# An antibody Fv against Bacillus HPr

## The starting interface

The starting design is an antibody Fv that sits across a largely helical face of an HPr family phosphocarrier protein from Bacillus. Nothing here has been assayed: all structures and effects on binding are model predictions.

Target sequence: MIEKQYTIIASTGFARAATLLVRAACKFHSHVFLLHQKKCVNLKNPPKSLIDVMSLGITPGTHIQIRAEGIDEEQALQTIENQVGRSGFIDSS

Starting design: VH: EVQLVQSGAEVKKPGASVKVSCKASGYTFTSYAIHWVRQAPGQGLEWIGGIEPVSDYKFYRRKFQGRVTMTADTSTSTVYMELSSLRSEDTAVYYCARDGDDNNALPYWGQGTLVTVSS VL: DVQVTQSPSSLSASVGDRVTITCRSSESLDLGLVGEELSWYLHKPGKAPQLLIYEASNRASGVPDRFSGSGSGTDFTLTISSLQPEDFATYYCQQSLYRPYTFGQGTKVEIK

The predicted pose of the binder on its target:
């Protein structure tokens, strides 16, 4: 199990960021979760995953954690960070 | 401009191995996966698998598991696909392709490499 | 694995015809709020495949507007509004939501 914190960059496109998270998570065998204020959303259950992420009330400047558990957990987190980061939706610093 | 340039055609005997290269340019090599797709004569496109160079993570379609090995050399921005225990049904054109910026489609393709397996 | 199935396997058409190709996925590709990971490719002998449509309905860069994609969930359609001489080729759909990614069997569009 690995987990990393990210900051959502100020953007009107959070639906797009949520989509990128779900798409990236669906590529891997590991279980992948988004954590916000003690709430936990499974990212590998679309279309429910996207609805659940959007229902969390995440706004720009918000901190989130992504948790991955499984045989490809490190690769899942690296891919998520890479894809969502290069699209400009998270700050991983 | 994104370019993928593959190695030249190969002729192999059954039981041999082949290693095809795919040299990438025009983008940050480690930021995108490279996928391999083949087309046998008279057949459709078949996804083989891919590699994520950032993590060195390989993912193969189960039918190729145990016969295919993909590697990435970040110093030369080159991906390799090696297929072993070749059979006549492995005769095909093999393509490398890069995935999209924020989606999983394949917008960029190499020119293809013909591999012929004949006794 | 998620399978995608195209219909028809082949068709004959004339320049100027409207052509429709369908693709059915064995599992829903619905993401809820945004486009599905279903893409369409054009493939000619001796050339690399060319991406036409991504996310079910978005034209790739440089693709003429006579090509359009539609559909959602499990049922998707590629439409060529007025077939041109360069459009005689084989067309493939692909799902890329779940690994392994899978292509349809192809639809060959031939000159009548």
């Amino acid at each position: 199990m690995i987990e990393k914190q990210y900051t959502i960059i100020a953007s009107t496109g959070f639906a797009r960021a949520a989509t990128l998270l779900v798409r990236a998570a669906c590529k891997f065998h590991s279980h992948v979760f988004l954590l916000h204020q003690k709430k936990c959303v499974n990212l590998k259950n679309p279309p429910k995953s996207l609805i659940d992420v959007m229902s969390l009330g995440i706004t720009p400047g918000t901190h989130i954690q992504i948790r991955a558990e499984g045989i490809d957990e490190e690769q899942a987190l690296q891919t998520i960070e890479n894809q969502v980061g290069r699209s400009g939706f998270i700050d991983s610093s | 401009e994104v370019q993928l340039v593959q190695s030249g055609a190969e002729v192999k005997k059954p039981g041999a191995s082949v290693k095809v290269s795919c040299k990438a340019s025009g983008y940050t090599f480690t930021s995108y996966a490279i996928h391999w797709v083949r087309q046998a004569p008279g057949q459709g496109l078949e996804w083989i698998g891919g590699i994520e160079p950032v993590s060195d993570y390989k993912f193969y379609r189960r039918k190729f598991q145990g016969r295919v090995t993909m590697t990435a050399d970040t110093s030369t921005s080159t991906v390799y696909m090696e297929l072993s225990s070749l059979r006549s049904e492995d005769t095909a054109v093999y393509y490398c392709a890069r995935d999209g910026d924020d989606n999983n489609a394949l917008p960029y393709w190499g020119q293809g490499t013909l591999v012929t397996v004949s006794s | 694995d998620v399978q995608v199935t195209q219909s028809p396997s082949s068709l004959s058409a004339s320049v100027g015809d409207r052509v429709t190709i369908t693709c059915r996925s064995s599992e829903s590709l619905d993401l809820g709020l945004v486009g599905e990971e279903l893409s369409w490719y054009l493939h000619k002998p001796g050339k690399a495949p060319q991406l036409l449509i991504y996310e079910a309905s978005n034209r790739a860069s440089g693709v003429p507007d006579r090509f359009s994609g539609s559909g959602s969930g499990t049922d998707f359609t590629l439409t060529i509004s007025s077939l041109q001489p360069e459009d005689f080729a084989t067309y493939y759909c692909q799902q890329s939501l779940y690994r392994p990614y899978t292509f349809g069997q192809g639809t060959k569009v031939e000159i009548k």

Numbering runs sequentially along each chain and follows no antibody scheme. Binder residues are marked VH or VL, and unmarked residues belong to the target.

VH CDR1 and CDR2 meet the target from Asp72 to Arg86, while VH CDR3 reaches the basic residues Arg16, Arg23, Lys27 and Arg86. VL Glu37 and VL Glu55 form salt bridges with Arg23. VL CDR1 rests on Pro46, Pro47 and Leu50, and VL CDR3 lies beside Cys26 and Lys27.

## The VL loops and VH CDR3

In trial 1, VL L33F + VL G35E leaves the Fv a weaker predicted binder. Beforehand, VL Leu33 lies against Leu50, and the backbone of VL Gly35 hydrogen-bonds to Arg23. The variant cannot be placed reliably, so its contacts are unknown. Added bulk or charge may disturb the loop.

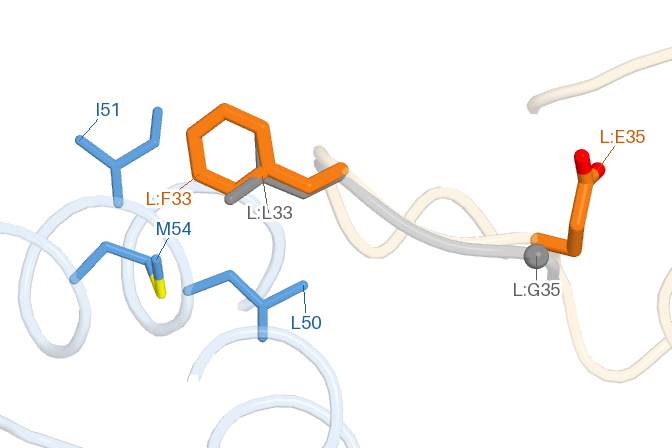
VL L33F + VL G35E near target Leu50, Ile51 and Met54, with old side chains gray, new ones orange and target residues blue. Each close-up shows one of several predicted models, with close polar atoms joined by dashes; the description keeps to bonds found in a majority of the models.

If the binder acquires VL Y98R (trial 2), the complex is predicted to be more stable, and the swap is kept. The tyrosine rests on Cys26, whereas the arginine only grazes Cys26 and Lys44. VH Asn104 also trades its hydrogen bond to Lys27 for contact with Arg23. These changes do not readily explain the gain.

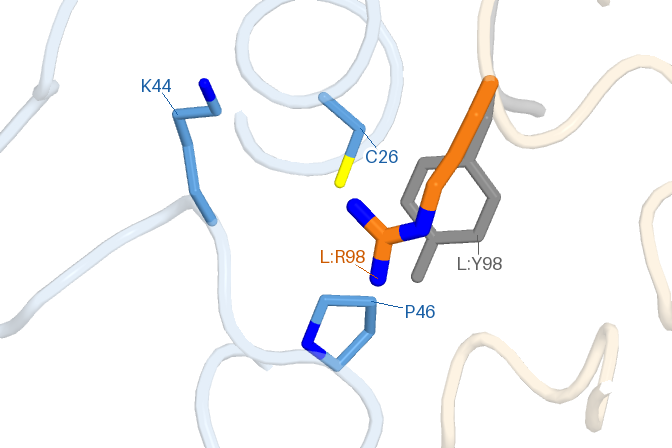
VL Y98R beside target Cys26, Lys44 and Pro46.

Trial 3 builds VH D101Y + VH D102Y from the best design so far, and the variant is predicted to be the weaker binder. VH Tyr101 adds packing and hydrogen bonding at Arg86. VH Tyr102 still covers Arg16 and Leu20 but lacks the aspartate's salt bridge to Arg16. VH Tyr32 loses Arg86 and VH Ser31 loses Asn82, suggesting that the rings displace their neighbours.

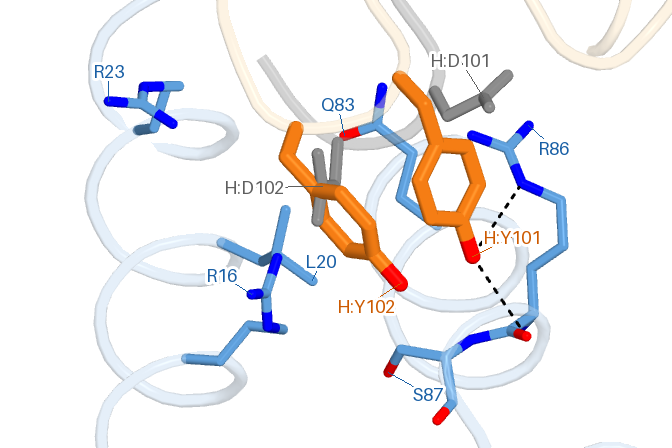
VH D101Y + VH D102Y among target Arg16, Leu20, Arg23 and Arg86.

In trial 4, VL V34I + VL R98Y weakens predicted binding. VL Ile34 touches Ala15 instead of Thr19 and bonds to Arg23 through its backbone, while VL Leu33 comes away from Leu50 and Met54. The restored VL Tyr98 finds no lasting partner. Either the lost hydrophobic packing or the reversal of trial 2 could be responsible.

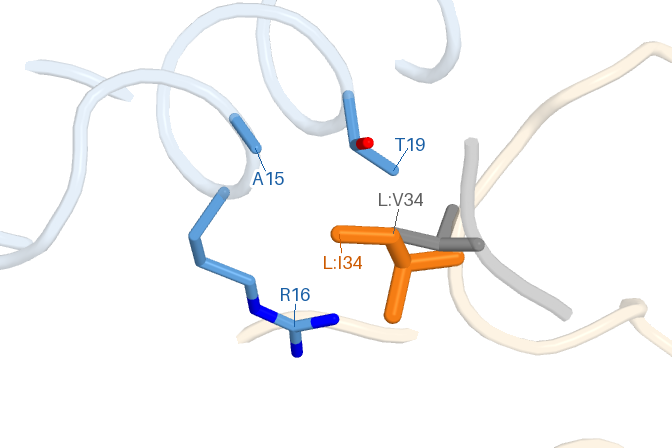
VL V34I near target Ala15, Arg16 and Thr19.

## VL CDR1 and the VH contacts

With VH Y32F + VL G32S (trial 5), the complex is expected to be far less stable. VH Tyr32 originally leans on Arg86, and VL Gly32 skims Pro47 and Leu50. No dependable binding pose emerges for the variant. The tyrosine hydroxyl may matter, or the VL loop may need glycine's backbone freedom.

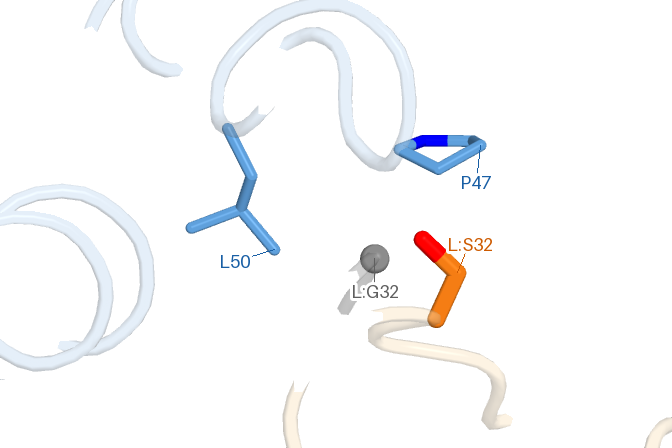
VL G32S beside target Pro47 and Leu50.

Trial 6 makes VH D101Y + VL E37Y from the best design so far, giving a much weaker predicted binder. Its placement is uncertain, but tyrosine cannot reproduce the salt bridge from VL Glu37 to Arg23. VH Asp101, whose backbone bonds to Arg86, also gives up its charge. Removing acids plausibly suits this basic surface poorly.

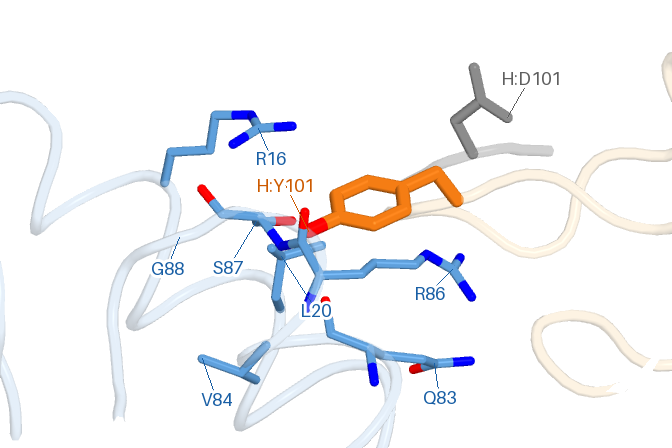
VH D101Y, with the variant laid onto the earlier design's pose, near target Arg16, Gln83 and Arg86.

In trial 7, VH S55N + VL G32T leaves predicted binding far weaker. VH Ser55 touches Gln78 before the swap, and the new contacts cannot be assigned with confidence. As in trial 5, VL Gly32 gains a side chain close to Pro47 and Leu50, which casts suspicion on that change without isolating it.

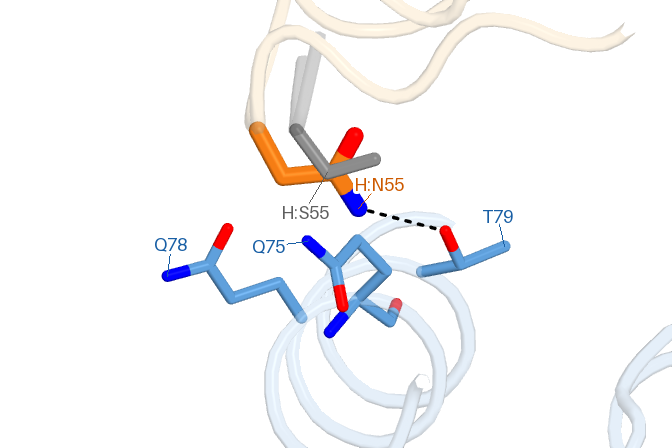
VH S55N beside target Gln75, Gln78 and Thr79.

Given VL L31W + VL L33V (trial 8), the modelled complex is much less stable. The original leucines cover Pro46, Leu50 and Met54, and the variant has no trustworthy pose. Tryptophan may be too large for this hydrophobic patch, or valine too short.

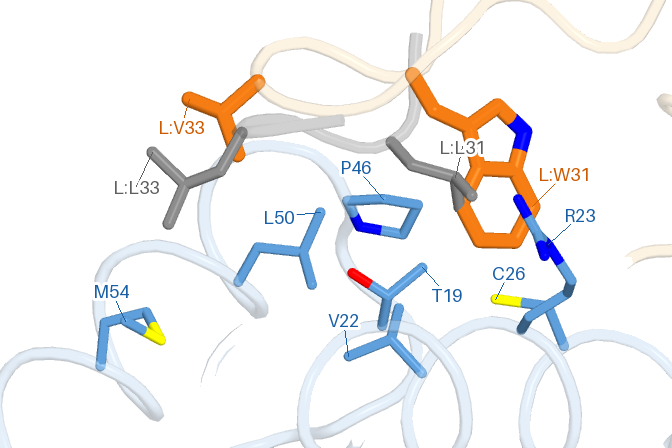
VL L31W + VL L33V near target Val22, Pro46, Leu50 and Met54.

## Around Arg23 and Lys27

Trial 9 builds VH D101Q + VH N103L from the best design so far, still that of trial 2. The variant is predicted to be much the stronger binder, and both swaps carry forward. VH Gln101 keeps the backbone bond to Arg86. Where VH Asn103 hardly reaches Arg23, leucine nestles against Arg23, Ala24 and Gln83, probably burying their nonpolar parts. VL Ser96 and VL Tyr101 also engage Lys27, and the close approach of positive charges between VL Arg99 and Lys27 disappears.

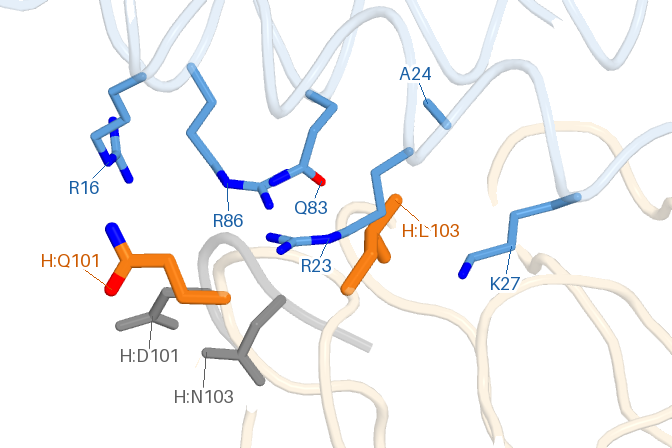
VH D101Q + VH N103L among target Arg23, Ala24, Gln83 and Arg86.

In trial 10, VH Q101D + VL E37D makes the Fv a stronger predicted binder, and both swaps stay. The restored VH Asp101 holds the same backbone bond to Arg86, which suggests that the previous gain does not depend on glutamine. The shorter VL Asp37 retains the salt bridge to Arg23 and adds packing there. VL Leu33 also reaches Ile51, consistent with a closer fit.

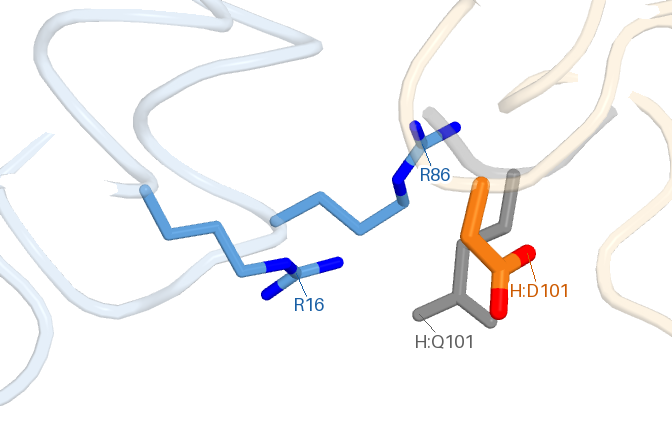
VH Q101D near target Arg16 and Arg86.

If the binder takes on VH Y57I + VL R99Y (trial 11), the complex is computed to be more stable, and this becomes the best design so far. VH Ile57 gives up the tyrosine's contacts with Phe28 and Asp72, keeps Gln75 and adds Gln78. VL Tyr99 extends the arginine's packing from Lys27 to Phe28 and bonds to Lys27 backbone to backbone. A neutral ring plausibly suits this lysine and phenylalanine better than a positive charge does. Elsewhere, VH Glu52 and VH Ser55 bond to Asn82, and VH Asp101 gains a salt bridge to Arg86.

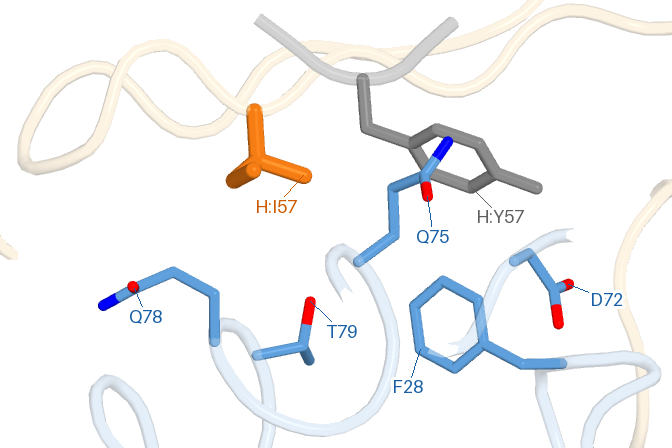
VH Y57I near target Phe28, Asp72, Gln75 and Gln78.

## The VH CDR3 tip and its VL neighbours

Trial 12 introduces VH D102L into the best design so far. Predicted binding is about the same, and the swap is not kept. Leucine replaces the salt bridge to Arg16 with packing against Arg16 and Leu20, while the backbone bond to Arg23 persists. Nonpolar contact may offset the lost charge pairing, including that of VH Asp101 with Arg86.

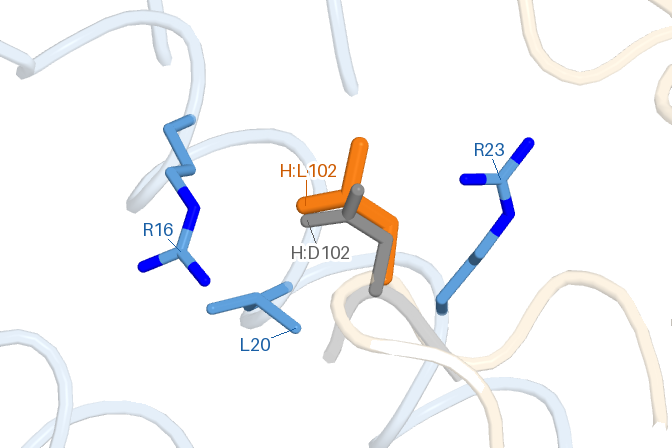
VH D102L beside target Arg16, Leu20 and Arg23.

In trial 13, VH L103H + VL L33F yields a far weaker predicted binder. VH Leu103 sits among Leu20, Arg23, Ala24 and Gln83, with its backbone bonded to Lys27, but histidine merely brushes Arg23. VL Phe33 keeps Leu50 and loses Ile51. Both rings seem to fit less well than the leucines.

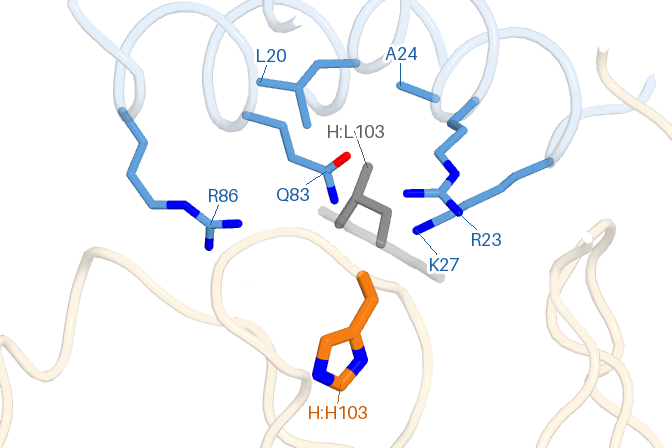
VH L103H among target Leu20, Arg23, Ala24 and Gln83.

With VH L103T + VL Y99L (trial 14), the complex is predicted to be far less stable. VL Leu99 preserves the tyrosine's contacts with Lys27 and Phe28, whereas VH Thr103 retains only a glancing contact with Arg23. The shorter, polar threonine is therefore the likelier cause.

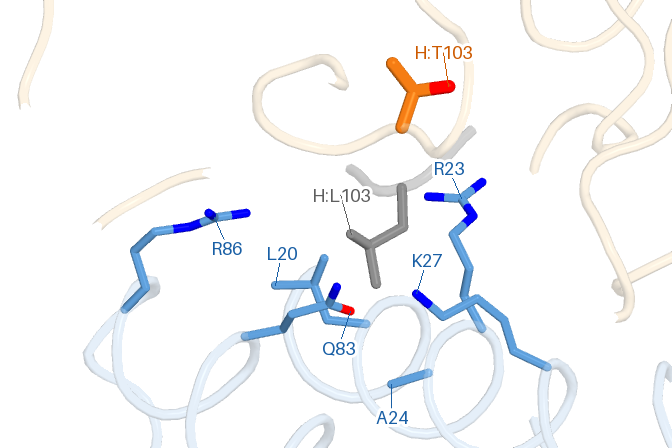
VH L103T near target Leu20, Arg23, Ala24 and Lys27.

Trial 15 builds VL G35Q + VL S96Y from the best design so far. Predicted binding is neither clearly stronger nor weaker, so both swaps are dropped. VL Gly35 scarcely meets Arg23, while glutamine reaches Thr19 and hydrogen-bonds to it. VL Tyr96 keeps serine's backbone bond to Lys27. Losses elsewhere, including the VH Asp101 salt bridge, may cancel the gain.

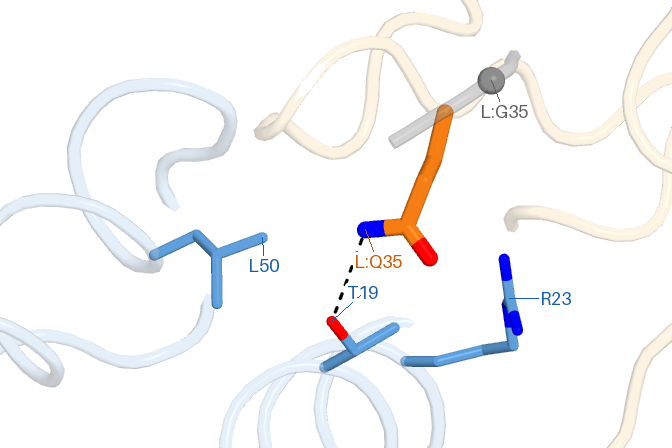
VL G35Q near target Thr19, Arg23 and Leu50.

In trial 16, VH L103N + VL Y99L leaves a much weaker predicted binder. VL Leu99 again holds Lys27 and Phe28, but VH Asn103 withdraws from Leu20, Ala24 and Gln83. Asparagine is close to leucine in size, so hydrophobic character appears to matter here.

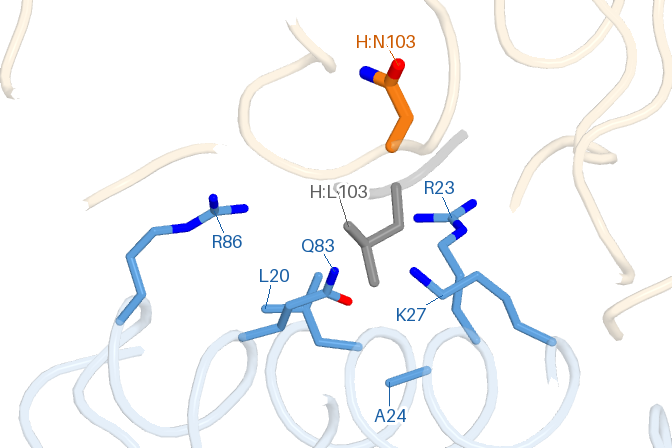
VH L103N among target Leu20, Arg23, Ala24 and Gln83.

## The whole interface

The best design overall comes from trial 11 and is predicted to bind far better than the start. It carries VH Y57I + VH N103L + VL E37D + VL Y98R + VL R99Y.

Final design: VH: EVQLVQSGAEVKKPGASVKVSCKASGYTFTSYAIHWVRQAPGQGLEWIGGIEPVSDIKFYRRKFQGRVTMTADTSTSTVYMELSSLRSEDTAVYYCARDGDDLNALPYWGQGTLVTVSS VL: DVQVTQSPSSLSASVGDRVTITCRSSESLDLGLVGEDLSWYLHKPGKAPQLLIYEASNRASGVPDRFSGSGSGTDFTLTISSLQPEDFATYYCQQSLRYPYTFGQGTKVEIK

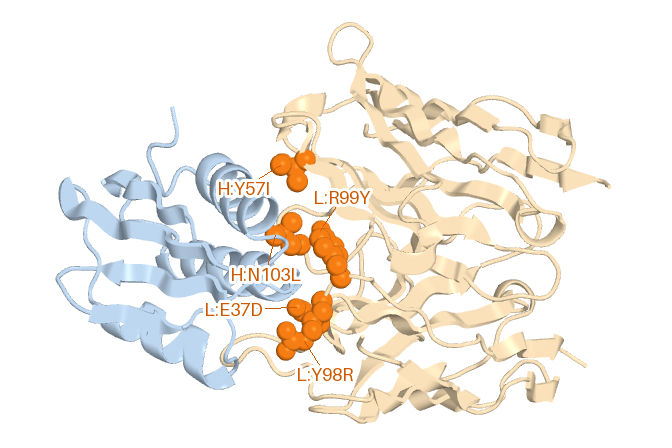
The final complex, with the target pale blue, the binder pale orange and side chains that differ from the start as orange spheres.

The predictions favor a hydrophobic centre with acids around it. VH Leu103 fills the space among Leu20, Arg23, Ala24 and Gln83, and every polar replacement accompanies a large predicted loss, though always alongside another swap. VL Asp37 and VL Glu55 pair with Arg23, and VH Asp101 with Arg86, while VH position 102 accepts aspartate or leucine.

At the edges, the predictions favor VL Tyr99 over Lys27 and Phe28 together with VH Ile57, polar VH Glu52 and VH Ser55 toward Asn82, and VL Leu31 and VL Leu33 on the patch around Pro46 and Leu50. VL Arg98 is preferred to tyrosine for unclear reasons. On the evidence of paired swaps, the changes to avoid are a polar residue at VH position 103, tyrosine at VH position 101, replacement of VL Gly32, and aromatic rings at VL positions 31, 33 and 37.